# A minibinder against a DUF1840 domain-containing protein

The binder covers a mixed surface on a DUF1840 domain-containing protein from Comamonadaceae: strands with exposed hydrophobic side chains, the loops beside them, and a neighbouring helix bearing several charges. The structures here are computed, and so is every gain or loss in binding; nothing has been measured.

Target sequence: MLYKFKSKVASDVIMLEPNGRQILALWGRTGEESLRKGILLAADMPVAISALEEAIAKEEAQRAQAALEAQEKGEDTTPTGVSLRQRATPLLDMARRSMAAGKDITWGV

Starting binder sequence: DDYYEEFRSVFRELEEDLEDFPDSAKQIVYAAFKLISKRGDDDEKELLNFMDMFLTLINYEAQKQQ

Predicted complex (target, then binder):
Amino acid sequence: MLYKFKSKVASDVIMLEPNGRQILALWGRTGEESLRKGILLAADMPVAISALEEAIAKEEAQRAQAALEAQEKGEDTTPTGVSLRQRATPLLDMARRSMAAGKDITWGV
Amino acid sequence: DDYYEEFRSVFRELEEDLEDFPDSAKQIVYAAFKLISKRGDDDEKELLNFMDMFLTLINYEAQKQQ
Repeated sequence: MLYKFKSKVASDVIMLEPNGRQILALWGRTGEESLRKGILLAADMPVAISALEEAIAKEEAQRAQAALEAQEKGEDTTPTGVSLRQRATPLLDMARRSMAAGKDITWGV
Repeated sequence: DDYYEEFRSVFRELEEDLEDFPDSAKQIVYAAFKLISKRGDDDEKELLNFMDMFLTLINYEAQKQQ
């Protein structure tokens, strides 16, 4: 199943359901109804953007520490999979455009 | 099996809208179709990782066109 985030001023952002749920949890949306459909108001974009940026920085710090430990053991340090920064960057762009234009972001509607 | 059909459905929908995307995005879509067509019931985790990478790249390409 896929999540699709929409705004009047940006192209849709599409991701797998587990990844969409991760983003919505960062925005305080944890009930099944709010995970299935909802709205992020333009007035709430600054808080939402900060939450994404904090989560990205946390993951990058965790990955950097893990890579250092693997390198010290002579293990493979090649990153695997999509990082949160890579996955969230288009959504950050949508949120910043939406904030500037006074538009909301929606999912499930 | 259900992931495979879900991916094909999403991919087919995106293909219909690809005229607005750069040639690089079109090539990614066609390459993904070939991979899906060749795969049997392979590792579900590997397919999910590919879908995640594919969707992330499509979102990036759409962002560039805004």

The binder's first helix lies by target Met1, Leu2 and Lys4. Its third helix runs between the target strand carrying Ile14 and Leu16 and the target helix carrying Gln86, Pro90 and Asp93. Each step mutates the working design, the best binder so far, and is compared with it.

## The third helix and its neighbours

Step 1 changes Asp52 to Pro and Tyr60 to Leu. Asp52 forms a salt bridge with target Arg87, hydrogen-bonds to Asn19 and touches Val82; Tyr60 bonds to the target's Gln86 backbone and lies against Thr89 and Pro90. The pair is predicted to be neutral and is not kept. Pro52 now meets target Leu16 and Leu60 touches only Pro90, so nonpolar contact may offset the lost polar bonds.

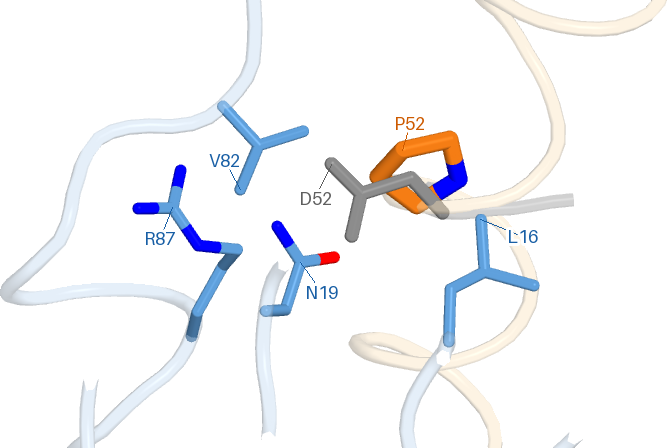
Binder Asp52 to Pro, with the old side chain gray, the new one orange, and target Leu16, Asn19, Val82 and Arg87 blue. Each close-up shows one of several predicted models, with close polar atoms joined by dashes; the description keeps to bonds found in a majority of the models.

Step 2 takes Asp1, which has no lasting target contact, to Ser, and Leu55, which rests on target Ile14, Met15 and Leu16, to Ile. The modelled interaction gets stronger, and both mutations enter the working design. Ser1 makes no contact either, while Ile55 keeps Ile14 and Leu16 but leaves Met15. Its branched shape may fit the strand better, though the contacts do not clearly explain the gain.

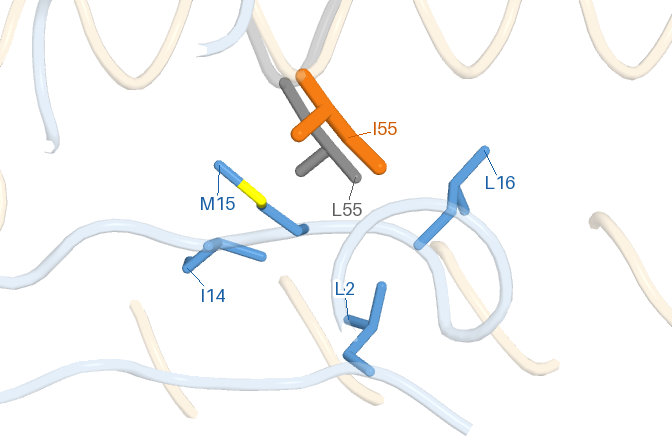
Binder Leu55 to Ile, with target Ile14, Met15 and Leu16.

In step 3, Val10 (against target Leu2) goes to Glu, Phe21 (against target Asp12 and Ile14) to Gly, and Tyr60 (on the target helix) to Glu. This variant is predicted to bind more weakly. Glu10 keeps Leu2 and adds a bond to the target's Met1 backbone, but Gly21 loses contact and Glu60 only grazes Gln86 and Pro90. Removing both aromatic rings probably uncovers nonpolar surface.

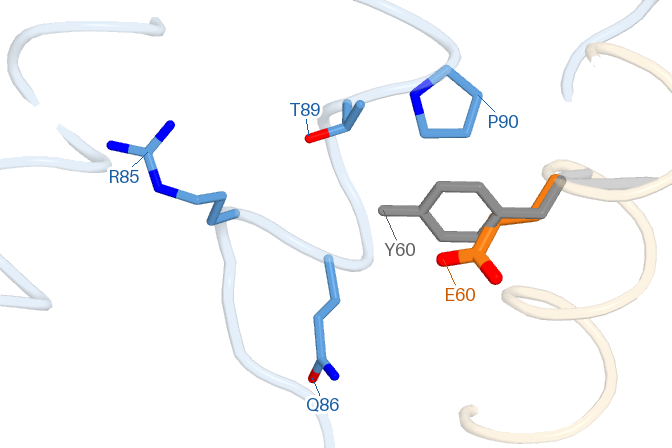
Binder Tyr60 to Glu, beside target Gln86, Thr89 and Pro90.

Step 4 mutates Met51 to Tyr and Asn59 to Trp. Met51 touches target Leu16, while Asn59 sits among target Val13, Ile14 and Pro90 and bonds to the Ile14 backbone. The modelled interaction gets much weaker. No reliable bound arrangement emerges, so new contacts cannot be assigned. Tryptophan may be too bulky for the space between strand and helix, although Tyr51 could also contribute.

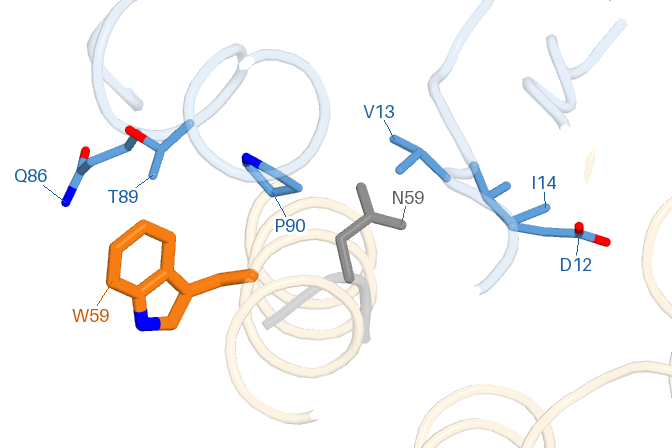
Binder Asn59 to Trp, with target Val13, Ile14 and Pro90.

Step 5 combines Arg8 to Leu, Met51 to Ile and Gln63 to Met. Arg8 is clear of the target, Met51 touches its Leu16, and Gln63 touches its Asp93. The set is predicted to be neutral and is left behind. Leu8 stays clear, Ile51 keeps Leu16, and Met63 adds target Pro90, apparently too little to matter in this combination.

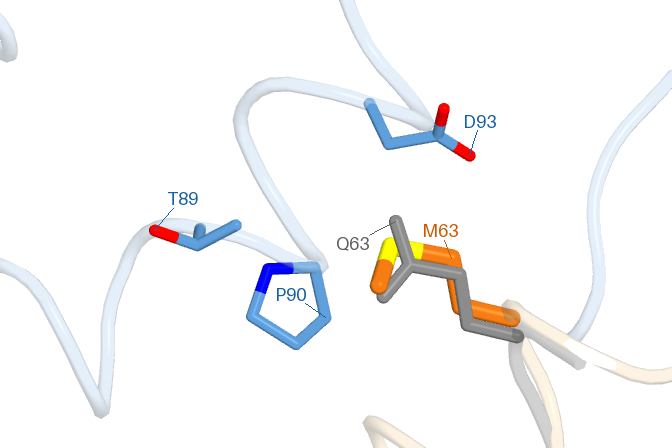
Binder Gln63 to Met, near target Thr89, Pro90 and Asp93.

## The binder's C terminus and the target's Ser11 loop

Step 6 brings Val10 to Leu, Tyr60 to Lys and Gln66 to Val. Val10 contacts target Leu2 and Tyr60 the target helix; Gln66 hydrogen-bonds to target Ser11 and Asp93 and touches Ala10 and Arg97. The combination is predicted to be deleterious. Leu10 retains Leu2, but Lys60 just brushes Pro90, and Val66, whose side chain cannot hydrogen-bond, disengages. Either loss could explain the result.

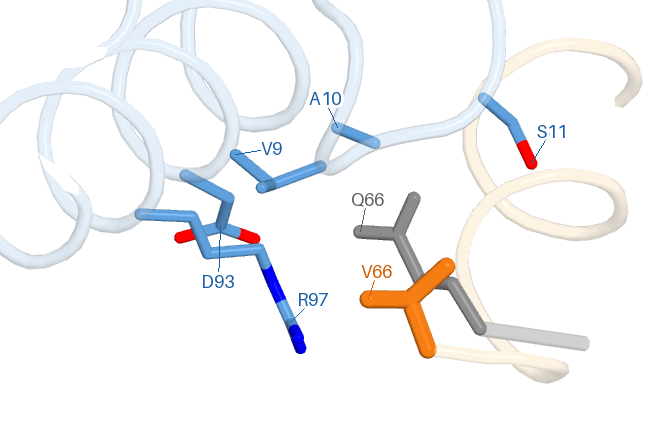
Binder Gln66 to Val, with target Ala10, Ser11, Asp93 and Arg97.

Step 7 shortens Glu13, which lies on target Leu2, to Asp, and changes Gln66, the link between target Ser11 and Asp93, to Met. Predicted binding weakens. Asp13 no longer reaches the target, and Met66 touches Ala10 and Ser11 without the hydrogen bonds. Reach at position 13 and polarity at position 66 may both matter.

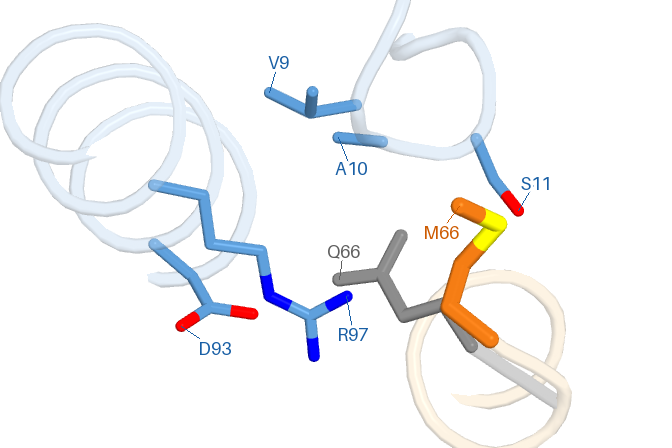
Binder Gln66 to Met, with target Ala10, Ser11, Asp93 and Arg97.

## The strand face and its margins

Step 8 pairs Asp17 to Met with Gln63 to Met. Asp17 forms a salt bridge with target Lys4, and Gln63 touches target Asp93. The design is predicted to bind much more tightly, and both methionines are carried forward. Met17 spreads over target Leu2, Lys4 and Ile14 and makes a backbone hydrogen bond with Lys4; Met63 again adds Pro90. Since Met63 was part of the neutral step 5, Met17 is the likelier source, though it is not tested alone. Covering nonpolar surface here seems worth more than an exposed salt bridge.

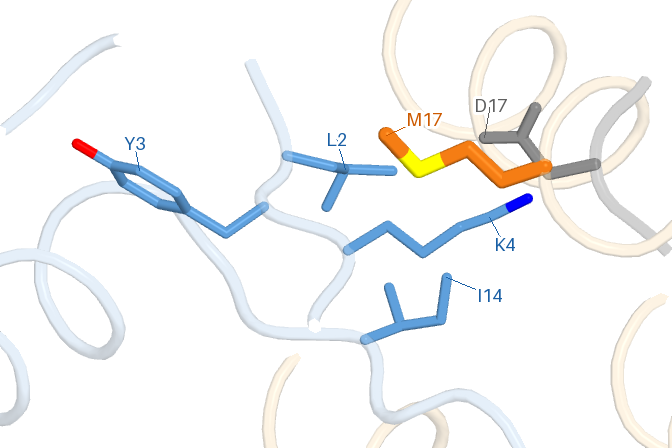
Binder Asp17 to Met, over target Leu2, Lys4 and Ile14.

Step 9 returns Ile55, on target Ile14 and Leu16, to Leu, and changes Gln66, bonded to target Ser11 and Asp93, to Asp. The pair is predicted to be strongly deleterious. Leu55 regains target Met15. Asp66 still bonds to Ser11 but places a negative charge near Asp93, where an amide could donate a hydrogen bond. Repulsion is plausible, and reversing part of step 2 may add to the cost.

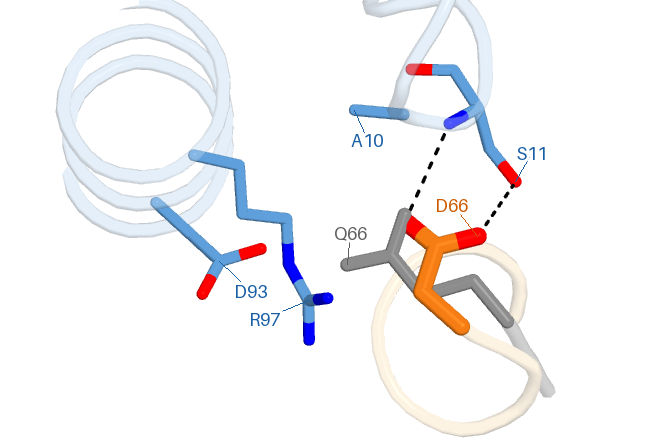
Binder Gln66 to Asp, near target Ser11, Asp93 and Arg97.

In step 10, Met17 goes to Phe and Leu18 to Tyr. Both touch target Ile14, and Met17 also covers Leu2 and Lys4. The modelled interaction becomes far weaker. Both rings reach Ile14, but Phe17 loses Leu2 and the backbone bond, and binder Phe21 comes away from the target. The rigid rings may crowd a patch that flexible methionine can fit.

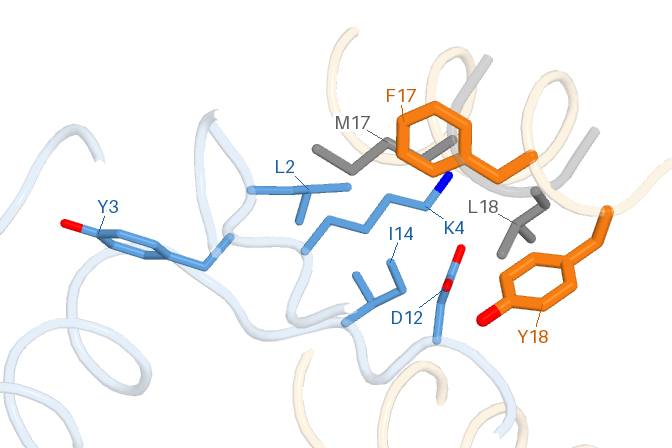
Binder Met17 to Phe and Leu18 to Tyr, with target Leu2, Lys4, Asp12 and Ile14.

Step 11 makes Glu13 to Leu, Phe21 to Tyr and Asp52 to Ser. On the target, Glu13 touches Met1 and bonds to the Leu2 backbone, Phe21 covers Asp12 and Ile14, and Asp52 engages Asn19, Val82 and Arg87. The variant is predicted to bind far more weakly. Leu13 and Tyr21 make no lasting contact, Ser52 only skims its partners, and other first-helix residues lose target Leu2. The damage appears spread across both contacting helices.

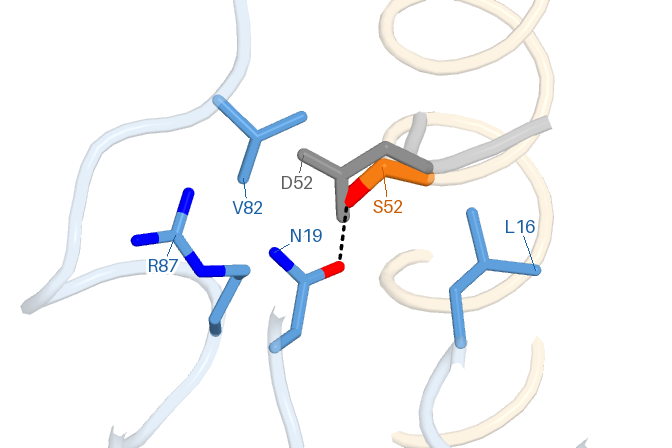
Binder Asp52 to Ser, with target Leu16, Asn19, Val82 and Arg87.

## Along the third helix and behind it

Step 12 introduces Phe54 to Val, Ala62 to Leu and Gln66 to Asn. Phe54 has no stable target contact, Ala62 makes a backbone hydrogen bond with target Ser11, and Gln66 links target Ser11 and Asp93. The set is predicted to be beneficial, and all three join the working design. Val54 stays off the target, Leu62 keeps the backbone bond, and Asn66 preserves the polar links while touching Ala10. Elsewhere, Val10 gains target Leu16 and Met63 gains Thr89, while Met17 loses Leu2 and its backbone bond. The binder may seat slightly differently, and no single mutation can be credited.

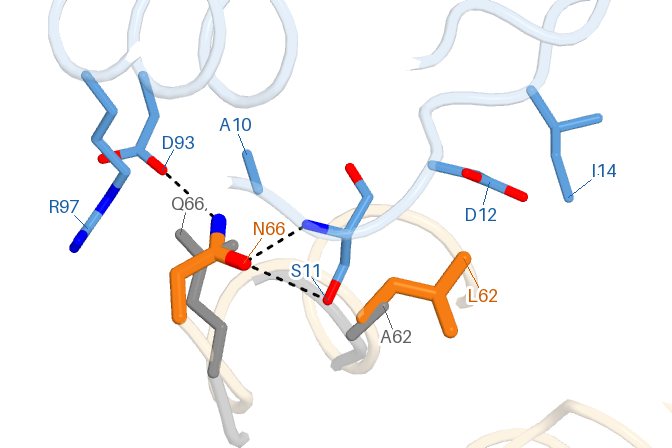
Binder Gln66 to Asn and Ala62 to Leu, with target Ala10, Ser11, Asp93 and Arg97.

Step 13 mutates Met17 to Tyr, Asp52 to Tyr and Tyr60 to His. Met17 lies on target Lys4 and Ile14, Asp52 pairs with target Arg87, and Tyr60 rests on the target helix. Predicted binding drops sharply. Tyr17 adds Leu2, but Tyr52 exchanges its polar bonds for packing, His60 loses contact, and binder Phe21 and Thr56 pull away. Step 1 tolerated losing the same polar bonds, so poor fit of the new rings is the likelier problem.

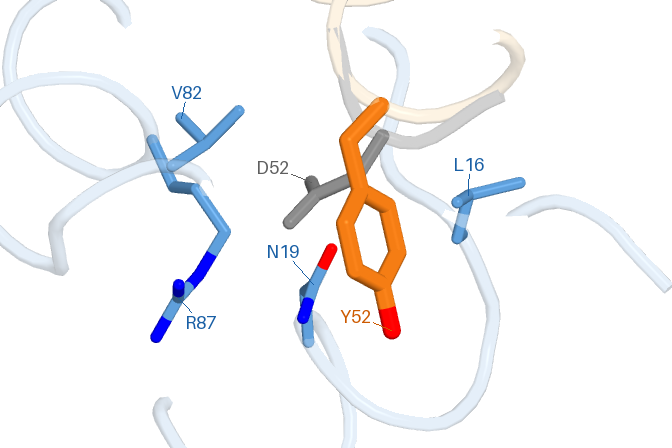
Binder Asp52 to Tyr, with target Leu16, Asn19, Val82 and Arg87.

Step 14 changes Ala32, in the second helix, to Gly, and Lys64 to Ala; neither has a stable target contact. The modelled interaction is essentially unchanged, and the working design stays as it is. The new residues also lie off the target, which probably explains the indifference.

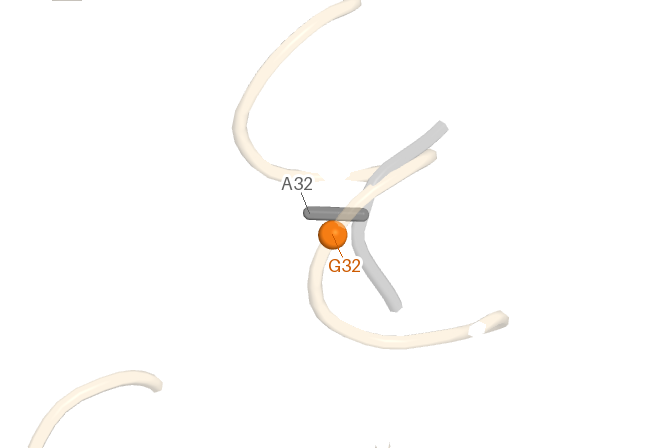
Binder Ala32 to Gly, with no target residue near enough to show.

Step 15 takes Glu61, which is off the interface, to Leu, and Asn66, bonded to target Ser11 and Asp93, back to Gln. This is predicted to be deleterious. Gln66 keeps the hydrogen bonds but loses target Ala10, and Met63 loses Thr89. The shorter amide may fit better, although Leu61, which makes no contact, could act indirectly.

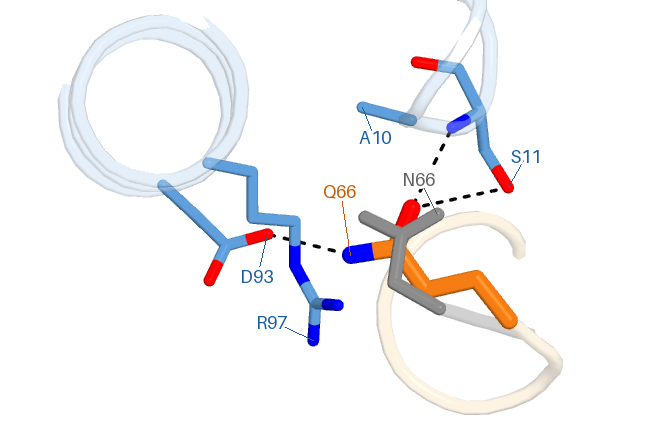
Binder Asn66 to Gln, with target Ala10, Ser11, Asp93 and Arg97.

## The first helix and the interface rim

Step 16 changes Phe7 to Val, Ser9 to Arg and Ile28 to Val, none of which holds a contact with the target. The prediction is neutral, and they are not adopted. Only Arg9 approaches the target, grazing Met1, probably too lightly to count.

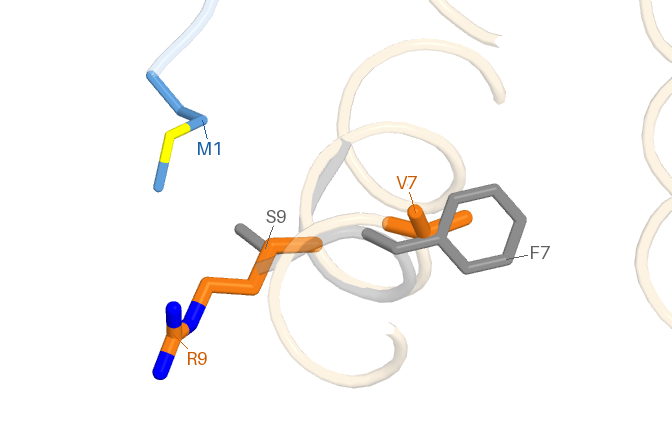
Binder Ser9 to Arg and Phe7 to Val, with target Met1.

Step 17 combines Leu14 to Tyr, Phe21 to Tyr and Asp52 to Gln. The old residues contact target Leu2, Ile14 and the Asn19–Arg87 site, respectively. The modelled interaction gets much weaker. Tyr14 keeps Leu2, Tyr21 adds a hydrogen bond to target Asp12, and Gln52 keeps Asn19 but loses the salt bridge. Binder Val10 and Glu13 also lose contacts, suggesting that a displaced first helix contributes.

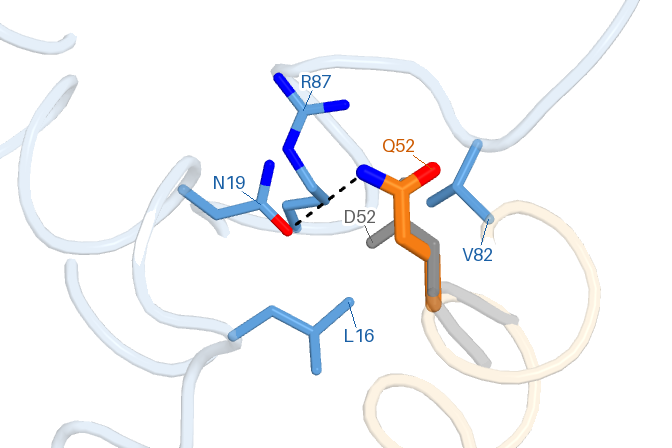
Binder Asp52 to Gln, with target Leu16, Asn19, Val82 and Arg87.

## What the target wants from a binder

The best design is the one from step 12, carrying Ser1, Met17, Val54, Ile55, Leu62, Met63 and Asn66. It is predicted to bind much more tightly than the starting binder, with a confidently modelled interface.

Final binder sequence: SDYYEEFRSVFRELEEMLEDFPDSAKQIVYAAFKLISKRGDDDEKELLNFMDMVITLINYELMKQN

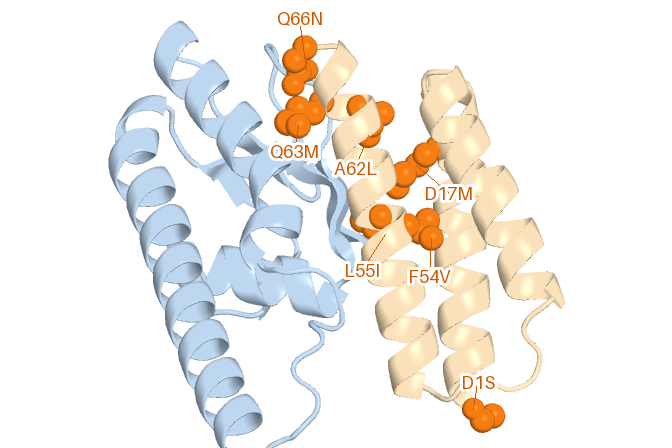
The final complex, with the target pale blue, the binder pale orange and side chains that differ from the start as orange spheres.

The predictions favor nonpolar cover over target Leu2, Ile14 and Leu16, supplied by binder Val10, Leu14, Met17, Phe21 and Ile55, with flexible methionine preferred at position 17. Along the target helix they favor Thr56 on Gln86, and Tyr60 and Met63 over Thr89 and Pro90; leucine at position 60 appears tolerable.

Around that cover, they favor well-placed polar groups: binder Glu13 reaching the target's Leu2 backbone, compact Asn59 at its Ile14 backbone, and a neutral amide at position 66, preferably Asn, linking its Ser11 and Asp93. Binder Asp52 suits target Asn19 and Arg87, although a proline variant holds level without those bonds.

Because mutations come in groups, the warnings are inferences. The predictions disfavor new aromatic bulk at binder positions 14, 17, 18, 51, 52 and 59, replacing Phe21, charged residues or histidine at 60, and nonpolar or acidic side chains at 66.